A phenylalanine on a β-strand, with acidic side chains nearby, was the most distinctive residue of this site. The target was a BlaI/MecI/CopY family transcriptional regulator from an unclassified Alistipes, possibly just one domain of it, and the binder was a nanobody.

Target: MKHLTNREEEIMEQFWDRGPLFINDILKALGDLKLHYNTVSTVVRGLEDKGFVDHEQFGNTYRYFPVISREDFSRMSLQNIVGKYFNHSYASVLSMFVEEEKISAEEIRELIAQVEAHSQKEKK

Starting nanobody: QVQLQESGGGLVQPGGSLRLSCSASGSDFSELILGWYRQALGKQRELVANISRHGQTIYIDSVKGRFTISRDNAKNMVYLQMNSLKPEDTAVYFCNARLFDLGGSGTLYDYWGQGTQVTVSS

Here is the predicted structure of the unmutated complex.
């Protein structure tokens, strides 16, 4: 997965919350008085080069829009972490949370029941 | 209205290769953002690869280096070349097209194919 900087992720959140945006919309939303139009434009073009946004011609300027959803990005990000640090084992992640008391044994039993119900549904 | 039809699925041994194809009709193909998603039994559909109108690609990490998405605008086709296949790649693969309503409401339309089964088993 291509890495996003903190600024790039901040801009993607604007796209995911609001849909299509002009550079000026993004600049205003970020609210950083030190940011210039050209700086934001360069970051957005970088996101386009990475395949996260695209643009359309709108009059004499461009309107940008997200092409990778928040849900897809979140899943990709989680898969990357699990692959890199947990040897592709989601069970290892859950075990860590159970050991750290972030997830209770009862919550785990409820999740197992959900998985079993879903598996029975798919076999039908 | 975009219509998508996948082909090229099948049964293959681990380490093998398959090439999925998807034809698109009903819109200017060059305006489509195209992708491949997959859904394994009992799992949610997940992105596998995406290709922008200008050829920029995104892959999930588990397929990077093994799978290649490409588009042929002249033939209205998007492809997924799948090499070094593993049992965990077993899923129904869906072609996806996204069309942005240019100059209009700004609506992003999603279109899906019917899916093609890929099974990786010895």
């Amino acid at each position: 997965m291509k890495h996003l900087t903190n600024r790039e992720e901040e801009i993607m959140e604007q796209f995911w919350d609001r849909g299509p945006l002009f550079i000026n919309d993004i600049l205003k939303a970020l609210g950083d008085l030190k940011l210039h139009y050209n700086t934001v434009s360069t970051v957005v073009r970088g996101l386009e080069d990475k395949g996260f946004v695209d643009h359309e011609q709108f009059g004499n300027t461009y309107r940008y829009f997200p092409v990778i959803s928040r849900e897809d990005f979140s899943r990709m990000s989680l898969q990357n972490i699990v692959g890199k640090y947990f040897n592709h084992s989601y069970a290892s992640v859950l075990s860590m949370f159970v050991e750290e008391e972030k997830i209770s044994a009862e919550e785990i039993r409820e999740l197992i029941a959900q998985v079993e119900a879903h598996s029975q549904k798919e076999k039908k | 209205q975009v219509q998508l039809q996948e082909s090229g699925g099948g049964l293959v041994q681990p380490g093998g290769s398959l090439r999925l194809s998807c034809s698109a009709s009903g819109s200017d193909f060059s305006e489509l953002i195209l992708g491949w998603y997959r859904q394994a039994l009992g799992k949610q559909r997940e992105l596998v690869a995406n290709i922008s109108r200008h050829g920029q690609t995104i892959y999930i990490d588990s397929v990077k280096g093994r799978f290649t998405i490409s588009r042929d605008n002249a033939k209205n086709m998007v492809y997924l070349q799948m090499n070094s296949l593993k049992p965990e790649d077993t899923a129904v693969y869906f072609c996806n097209a996204r069309l942005f309503d240019l100059g209009g409401s700004g609506t992003l339309y999603d279109y899906w194919g019917q899916g093609t089964q890929v099974t990786v088993s010895s």

All structures and outcomes here came from computer prediction, and none from a binding experiment. Residues are numbered sequentially along each chain, without an antibody scheme. Every replacement was in the nanobody, and each mutant was built on, and compared with, the best design so far.

## Mutant 1

Three CDR3 residues changed: R to D at position 98, F to W at position 100 and G to L at position 106. R98 had bonded to the target's D72 and V67 backbone, F100 had rested against P20, E56 and F65, and G106 had grazed P20 and R63.

Predicted affinity was far lower, and the starting design was kept. No reliable binding geometry emerged. An aspartate facing the target's D72 may have been repelled, though the replacements could not be separated.

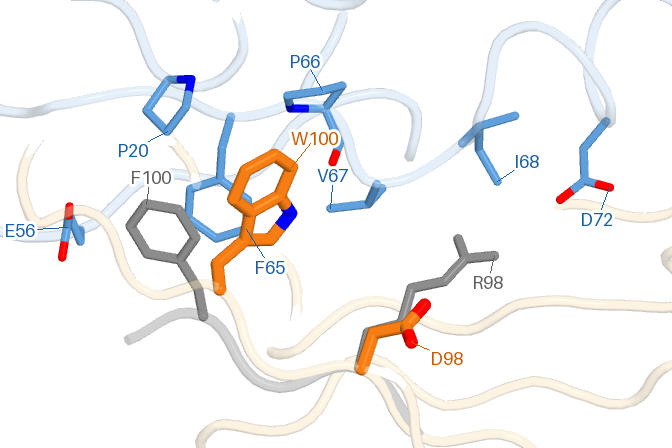
R to D at position 98 and F to W at position 100, overlaid on the earlier pose, with old side chains gray, new ones orange and target residues, including F65 and D72, blue. Only one of the repeated predictions is pictured each time, with dashes for its possible hydrogen bonds; the description keeps to bonds found in a majority of the models.

## Mutant 2

This mutant combined H to R at position 54, in CDR2, with R to K at position 98. H54 had only brushed the target's E48, D54 and H55, while R98 had paired with D72.

The pair was predicted to stabilize the complex, and this became the best design so far. R54 formed salt bridges with the target's E48 and D49, whereas K98 merely grazed V67. The long, positive arginine reaching two helix carboxylates probably supplied the gain, although it was not tested alone.

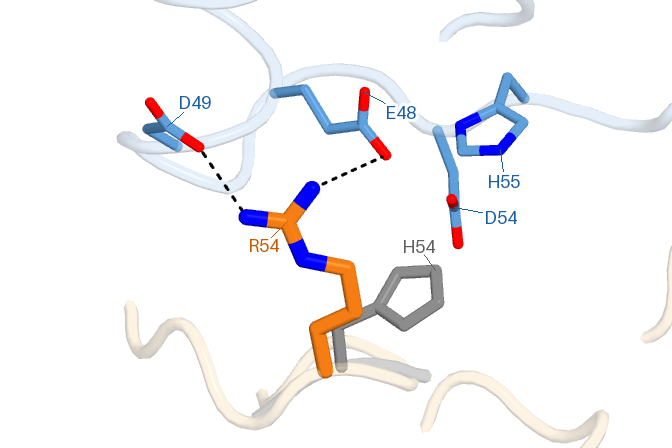
H to R at position 54, with target E48, D49, D54 and H55.

## Mutant 3

The replacements were Y to Q at position 59, K to D at position 98 and L to W at position 108. Y59 had lightly touched the target's M1 and M76, K98 had skimmed V67, and L108 had leaned on F65.

Predicted affinity fell sharply, and mutant 2 stayed. The model could not place the nanobody with confidence. Aspartate near the target's D72 was again a suspect, as was crowding by the tryptophan.

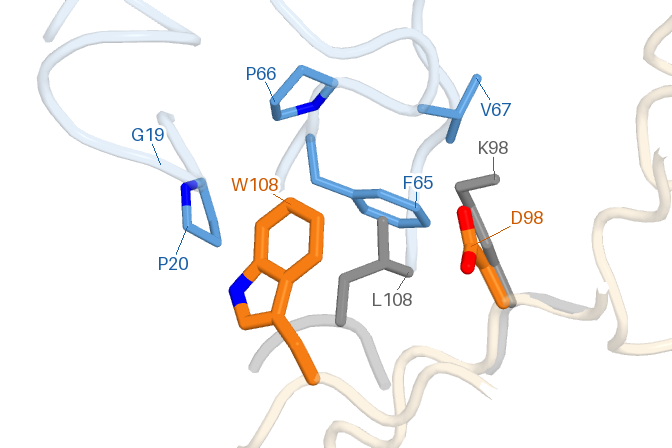
L to W at position 108 and K to D at position 98, overlaid on the earlier pose near target F65, P66 and V67.

## Mutant 4

Here K to V at position 98 accompanied G to K at position 103. K98 had made little contact, and the G103 backbone had hydrogen-bonded to the target's E56.

These replacements were predicted to destabilize the complex severely and were dropped. Without a trustworthy structure, the cause remained open: position 98 may have needed its positive charge, or lysine may have fitted the loop poorly.

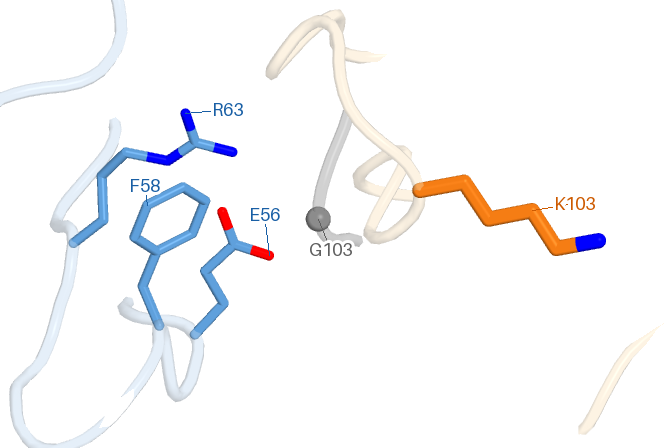
G to K at position 103, overlaid on the earlier pose near target E56, F58 and R63.

## Mutant 5

This mutant carried R to H at position 53, F to V at position 100 and L to F at position 108. R53 had formed a salt bridge with the target's D54 and a hydrogen bond to the H55 backbone. F100 and L108 had both contacted F65.

Predicted affinity was lower, so mutant 2 remained. H53 hydrogen-bonded to the target's D54 and H55, V100 retained only F65, and F108 shifted to P66. The nanobody's R54 also lost its bridge to D49. Weaker charge pairing may have contributed.

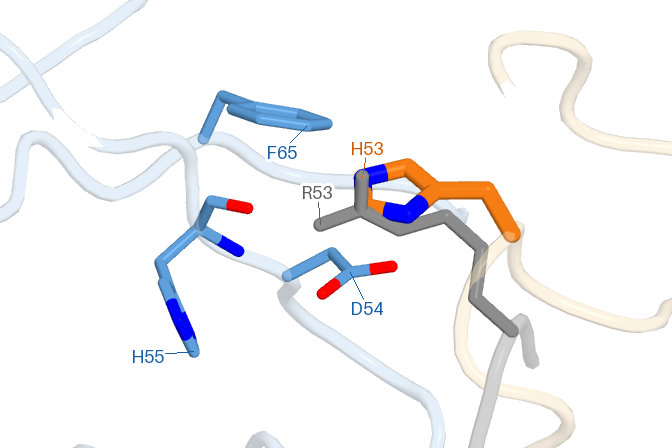
R to H at position 53, with target D54, H55 and F65.

## Mutant 6

Neighbors changed together: F to K at position 100 and D to R at position 101. F100 had covered the target's P20, E56 and F65, while D101 had scarcely reached E56.

Predicted affinity was essentially unchanged, and neither was retained. K100 still lay against E56 and F65, and R101 stayed peripheral. Lysine's hydrocarbon stem apparently stood in for the ring.

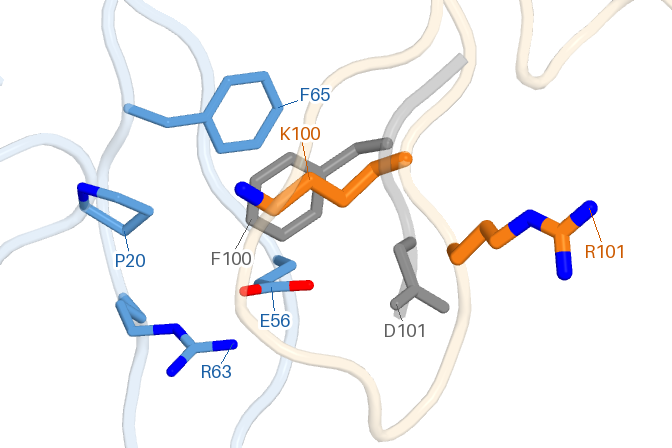
F to K at position 100 and D to R at position 101, with target P20, E56 and F65.

## Mutant 7

The replacements were I to L at position 33, Y to F at position 59 and G to N at position 103. I33, in CDR1, had sat against the target's F65 and V67. Y59 had been marginal, and G103 had bonded to E56.

The set was predicted to destabilize the complex and was discarded. L33 traded F65 for the target's D54, F59 stayed marginal, and N103 had no lasting contact. Leucine's different branching may have suited the nonpolar patch less well.

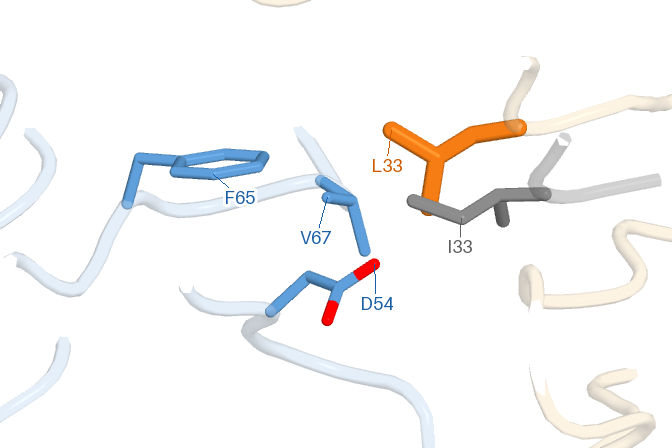
I to L at position 33, with target D54, F65 and V67.

## Mutant 8

This mutant joined I to L at position 58, G to A at position 103 and G to Y at position 104. I58 had nestled among the target's G51, F52, I68 and M76. The glycine backbones had bonded to E56 and R63, respectively.

Predicted affinity held level, leaving mutant 2 in place. L58 kept all its partners except G51, while A103 and Y104 made no persistent contacts. Those backbone bonds therefore seemed dispensable.

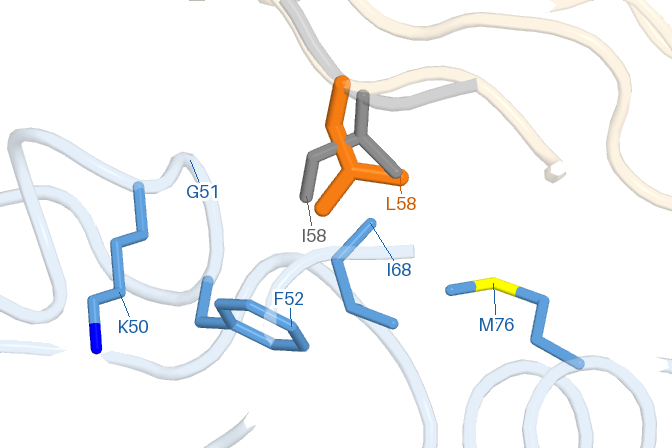
I to L at position 58, with target G51, F52, I68 and M76.

## Mutant 9

I to V at position 58 was paired with Y to F at position 59. I58 had occupied the target's hydrophobic patch around F52, and Y59 had skirted M1 and M76.

The pair was predicted to be neutral and was not adopted. V58 kept all four partners and F59 remained peripheral, though the nanobody's L108 lost contact with F65. A smaller aliphatic side chain seemed sufficient at position 58.

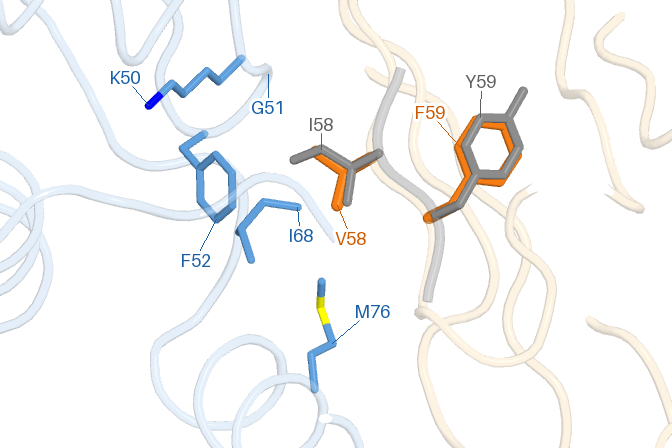
I to V at position 58 and Y to F at position 59, with target F52, I68 and M76.

## Mutant 10

The replacements were Q to G at position 56 and F to W at position 100. Q56 had rested on the target's D49, and F100 on P20, E56 and F65.

Predicted affinity hardly moved, and mutant 2 stayed. W100 spread across the target's G19, P20, F65 and P66 and hydrogen-bonded to the P66 backbone. However, G56 lost contact, and the nanobody's R53 and R54 lost their bridges to D54 and D49, respectively. Gains and losses may have cancelled.

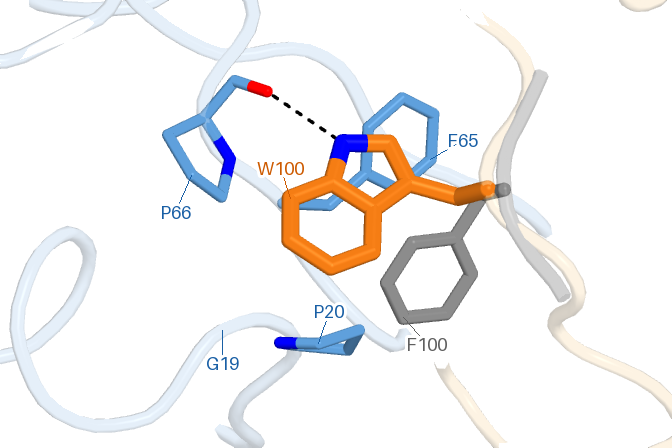
F to W at position 100, with the old binder overlaid on the new pose near target G19, P20, F65 and P66.

## Mutant 11

This mutant combined R to E at position 53, G to E at position 103 and G to Q at position 104. The old residues had bonded to the target's D54 and H55, to E56, and to R63, respectively.

Predicted affinity was much lower, and the mutant was set aside. No dependable arrangement was found. Reversing the charge opposite the target's D54 plausibly caused repulsion.

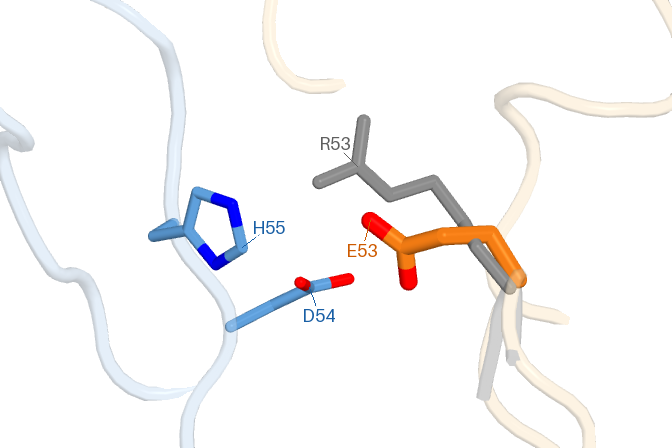
R to E at position 53, overlaid on the earlier pose near target D54 and H55.

## Mutant 12

Three CDR3 residues changed: K to L at position 98, G to A at position 103 and L to Q at position 108. They had grazed the target's V67, bonded to E56 and contacted F65, respectively.

The combination was predicted to destabilize the complex and was not kept. L98 brushed P66 and V67, A103 lost contact, and Q108 only skimmed P66. Since mutant 8 had tolerated A103, the lost charge at 98 or lost hydrophobic contact at 108 was likelier to blame.

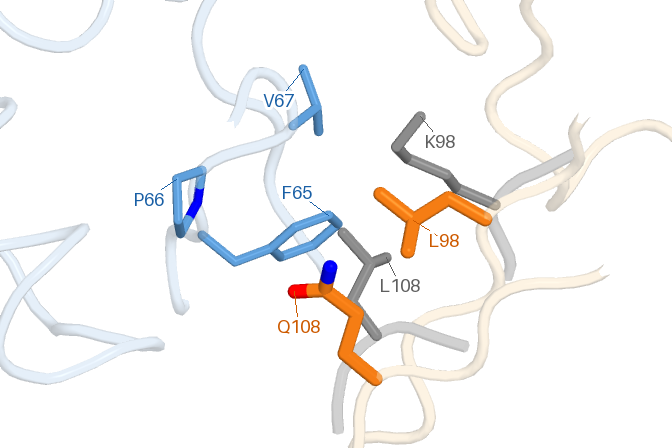
L to Q at position 108 and K to L at position 98, with target F65, P66 and V67.

## Mutant 13

I to L at position 58 came with G to N at position 103. I58 had lain in the target's F52 patch, and G103 had bonded to E56.

Predicted affinity was about the same, so mutant 2 stood. L58 retained F52, I68 and M76, and N103 had no stable partner. With both N103 and F59 now tolerated elsewhere, leucine at position 33 became the likeliest cause of mutant 7's decline.

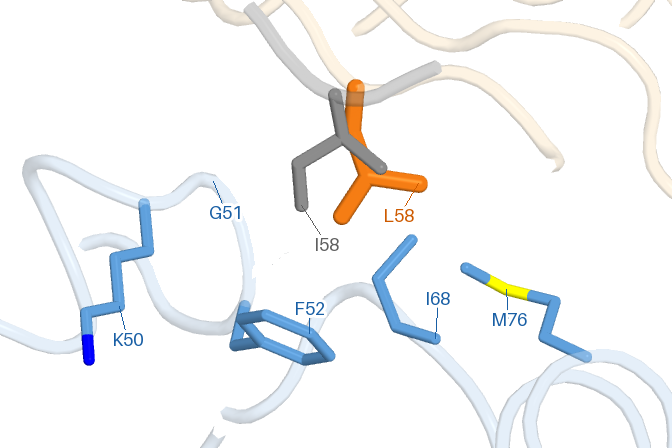
I to L at position 58, with target K50, G51, F52, I68 and M76.

## Mutant 14

The replacements were Y to N at position 59, F to V at position 100 and G to D at position 103. Y59 had grazed the target's M1 and M76, F100 had covered P20, E56 and F65, and G103 had bonded to E56.

No appreciable change in affinity was predicted, and none was carried forward. N59 brushed M1, V100 touched only F65, and D103 made no regular contact. Tolerance of valine suggested that mutant 5 had suffered at position 53 or 108.

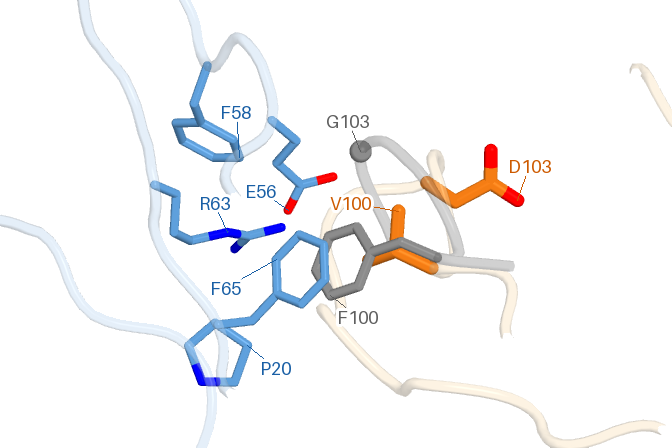
F to V at position 100 and G to D at position 103, with target P20, E56 and F65.

## Mutant 15

This mutant carried R to Y at position 53, F to L at position 100 and G to S at position 103. R53 had bonded to the target's D54 and H55, F100 had spanned P20, E56 and F65, and G103 had bonded to E56.

Predicted affinity dropped steeply, and mutant 2 was retained. Y53 lay against the target's D54 and F65 and kept the H55 bond, but could form no salt bridge. L100 lost P20, S103 lost contact, and the nanobody's R54 lost D49. Because positions 100 and 103 had accepted varied residues, removing the arginine was the likeliest cause.

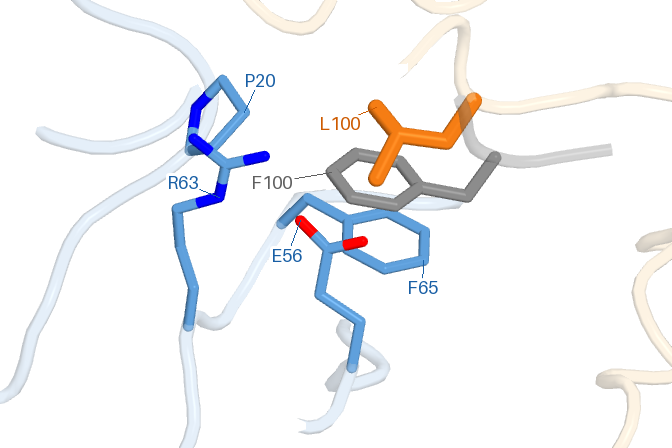
F to L at position 100, with target P20, E56, R63 and F65.

## Mutant 16

The replacements were Q to M at position 56, F to W at position 100 and T to R at position 107. Q56 had touched the target's D49, F100 had contacted P20, E56 and F65, and T107 had lacked a consistent partner.

They were predicted to stabilize the complex, and all three were kept. W100 made the same broad contacts as in mutant 10, but this time position 56 kept its contact with the target's D49. The nanobody's R53 switched its salt bridge from D54 to E56, R54 lost D49, and R107 made no lasting contact. Tryptophan may have helped once position 56 retained a side chain, although a longer-range effect of R107's charge could not be excluded.

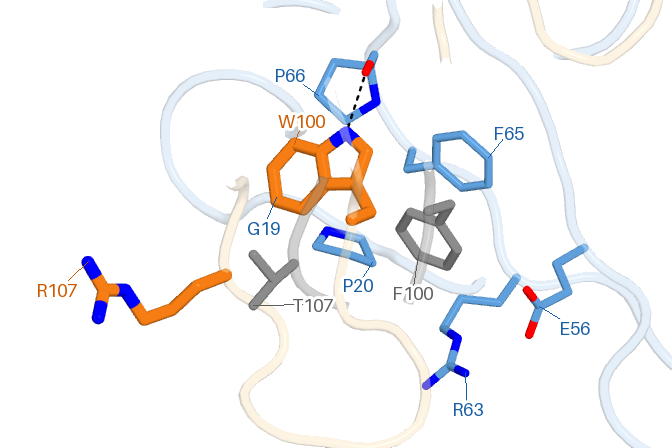
F to W at position 100 and T to R at position 107, with target G19, P20, E56, F65 and P66.

## What the predictions favored

Mutant 16 was the best design overall, with a confidently modelled interface and higher predicted affinity than the start. It carried R54, M56, K98, W100 and R107.

Final nanobody: QVQLQESGGGLVQPGGSLRLSCSASGSDFSELILGWYRQALGKQRELVANISRRGMTIYIDSVKGRFTISRDNAKNMVYLQMNSLKPEDTAVYFCNAKLWDLGGSGRLYDYWGQGTQVTVSS

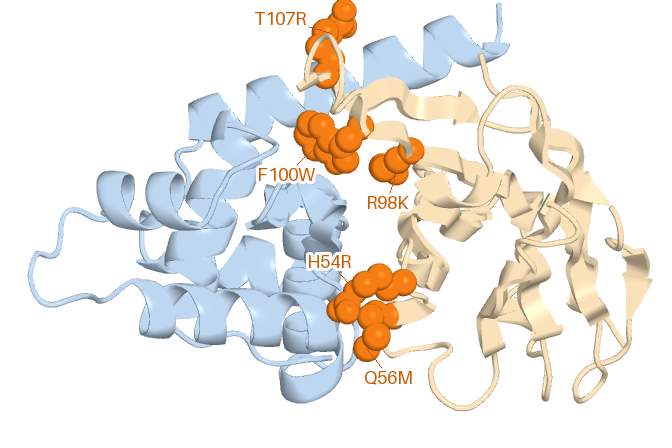
The whole final complex, with the target pale blue, the nanobody pale orange and side chains that differ from the start as orange spheres.

The predictions favored arginines at nanobody positions 53 and 54, facing the target's acidic E48, D54 and E56, and a positive residue at position 98, near D72. On the nonpolar surface, they favored isoleucine at 33 against F65 and V67, and an aliphatic residue at 58 against F52, I68 and M76. Position 100 accepted several side chains, with tryptophan reaching furthest, and did best alongside methionine at 56 and arginine at 107. Framework Y37 and L47 against the target's D72, E46 against Q79, I60 against M76 and D61 against M1 also carried the interface, but were never varied.

Positions 59 and 103 tolerated several replacements. The changes to avoid were acidic or uncharged residues at 53 or 98, leucine at 33 and departures from leucine at 108. Each accompanied lower predicted affinity, though always together with other replacements.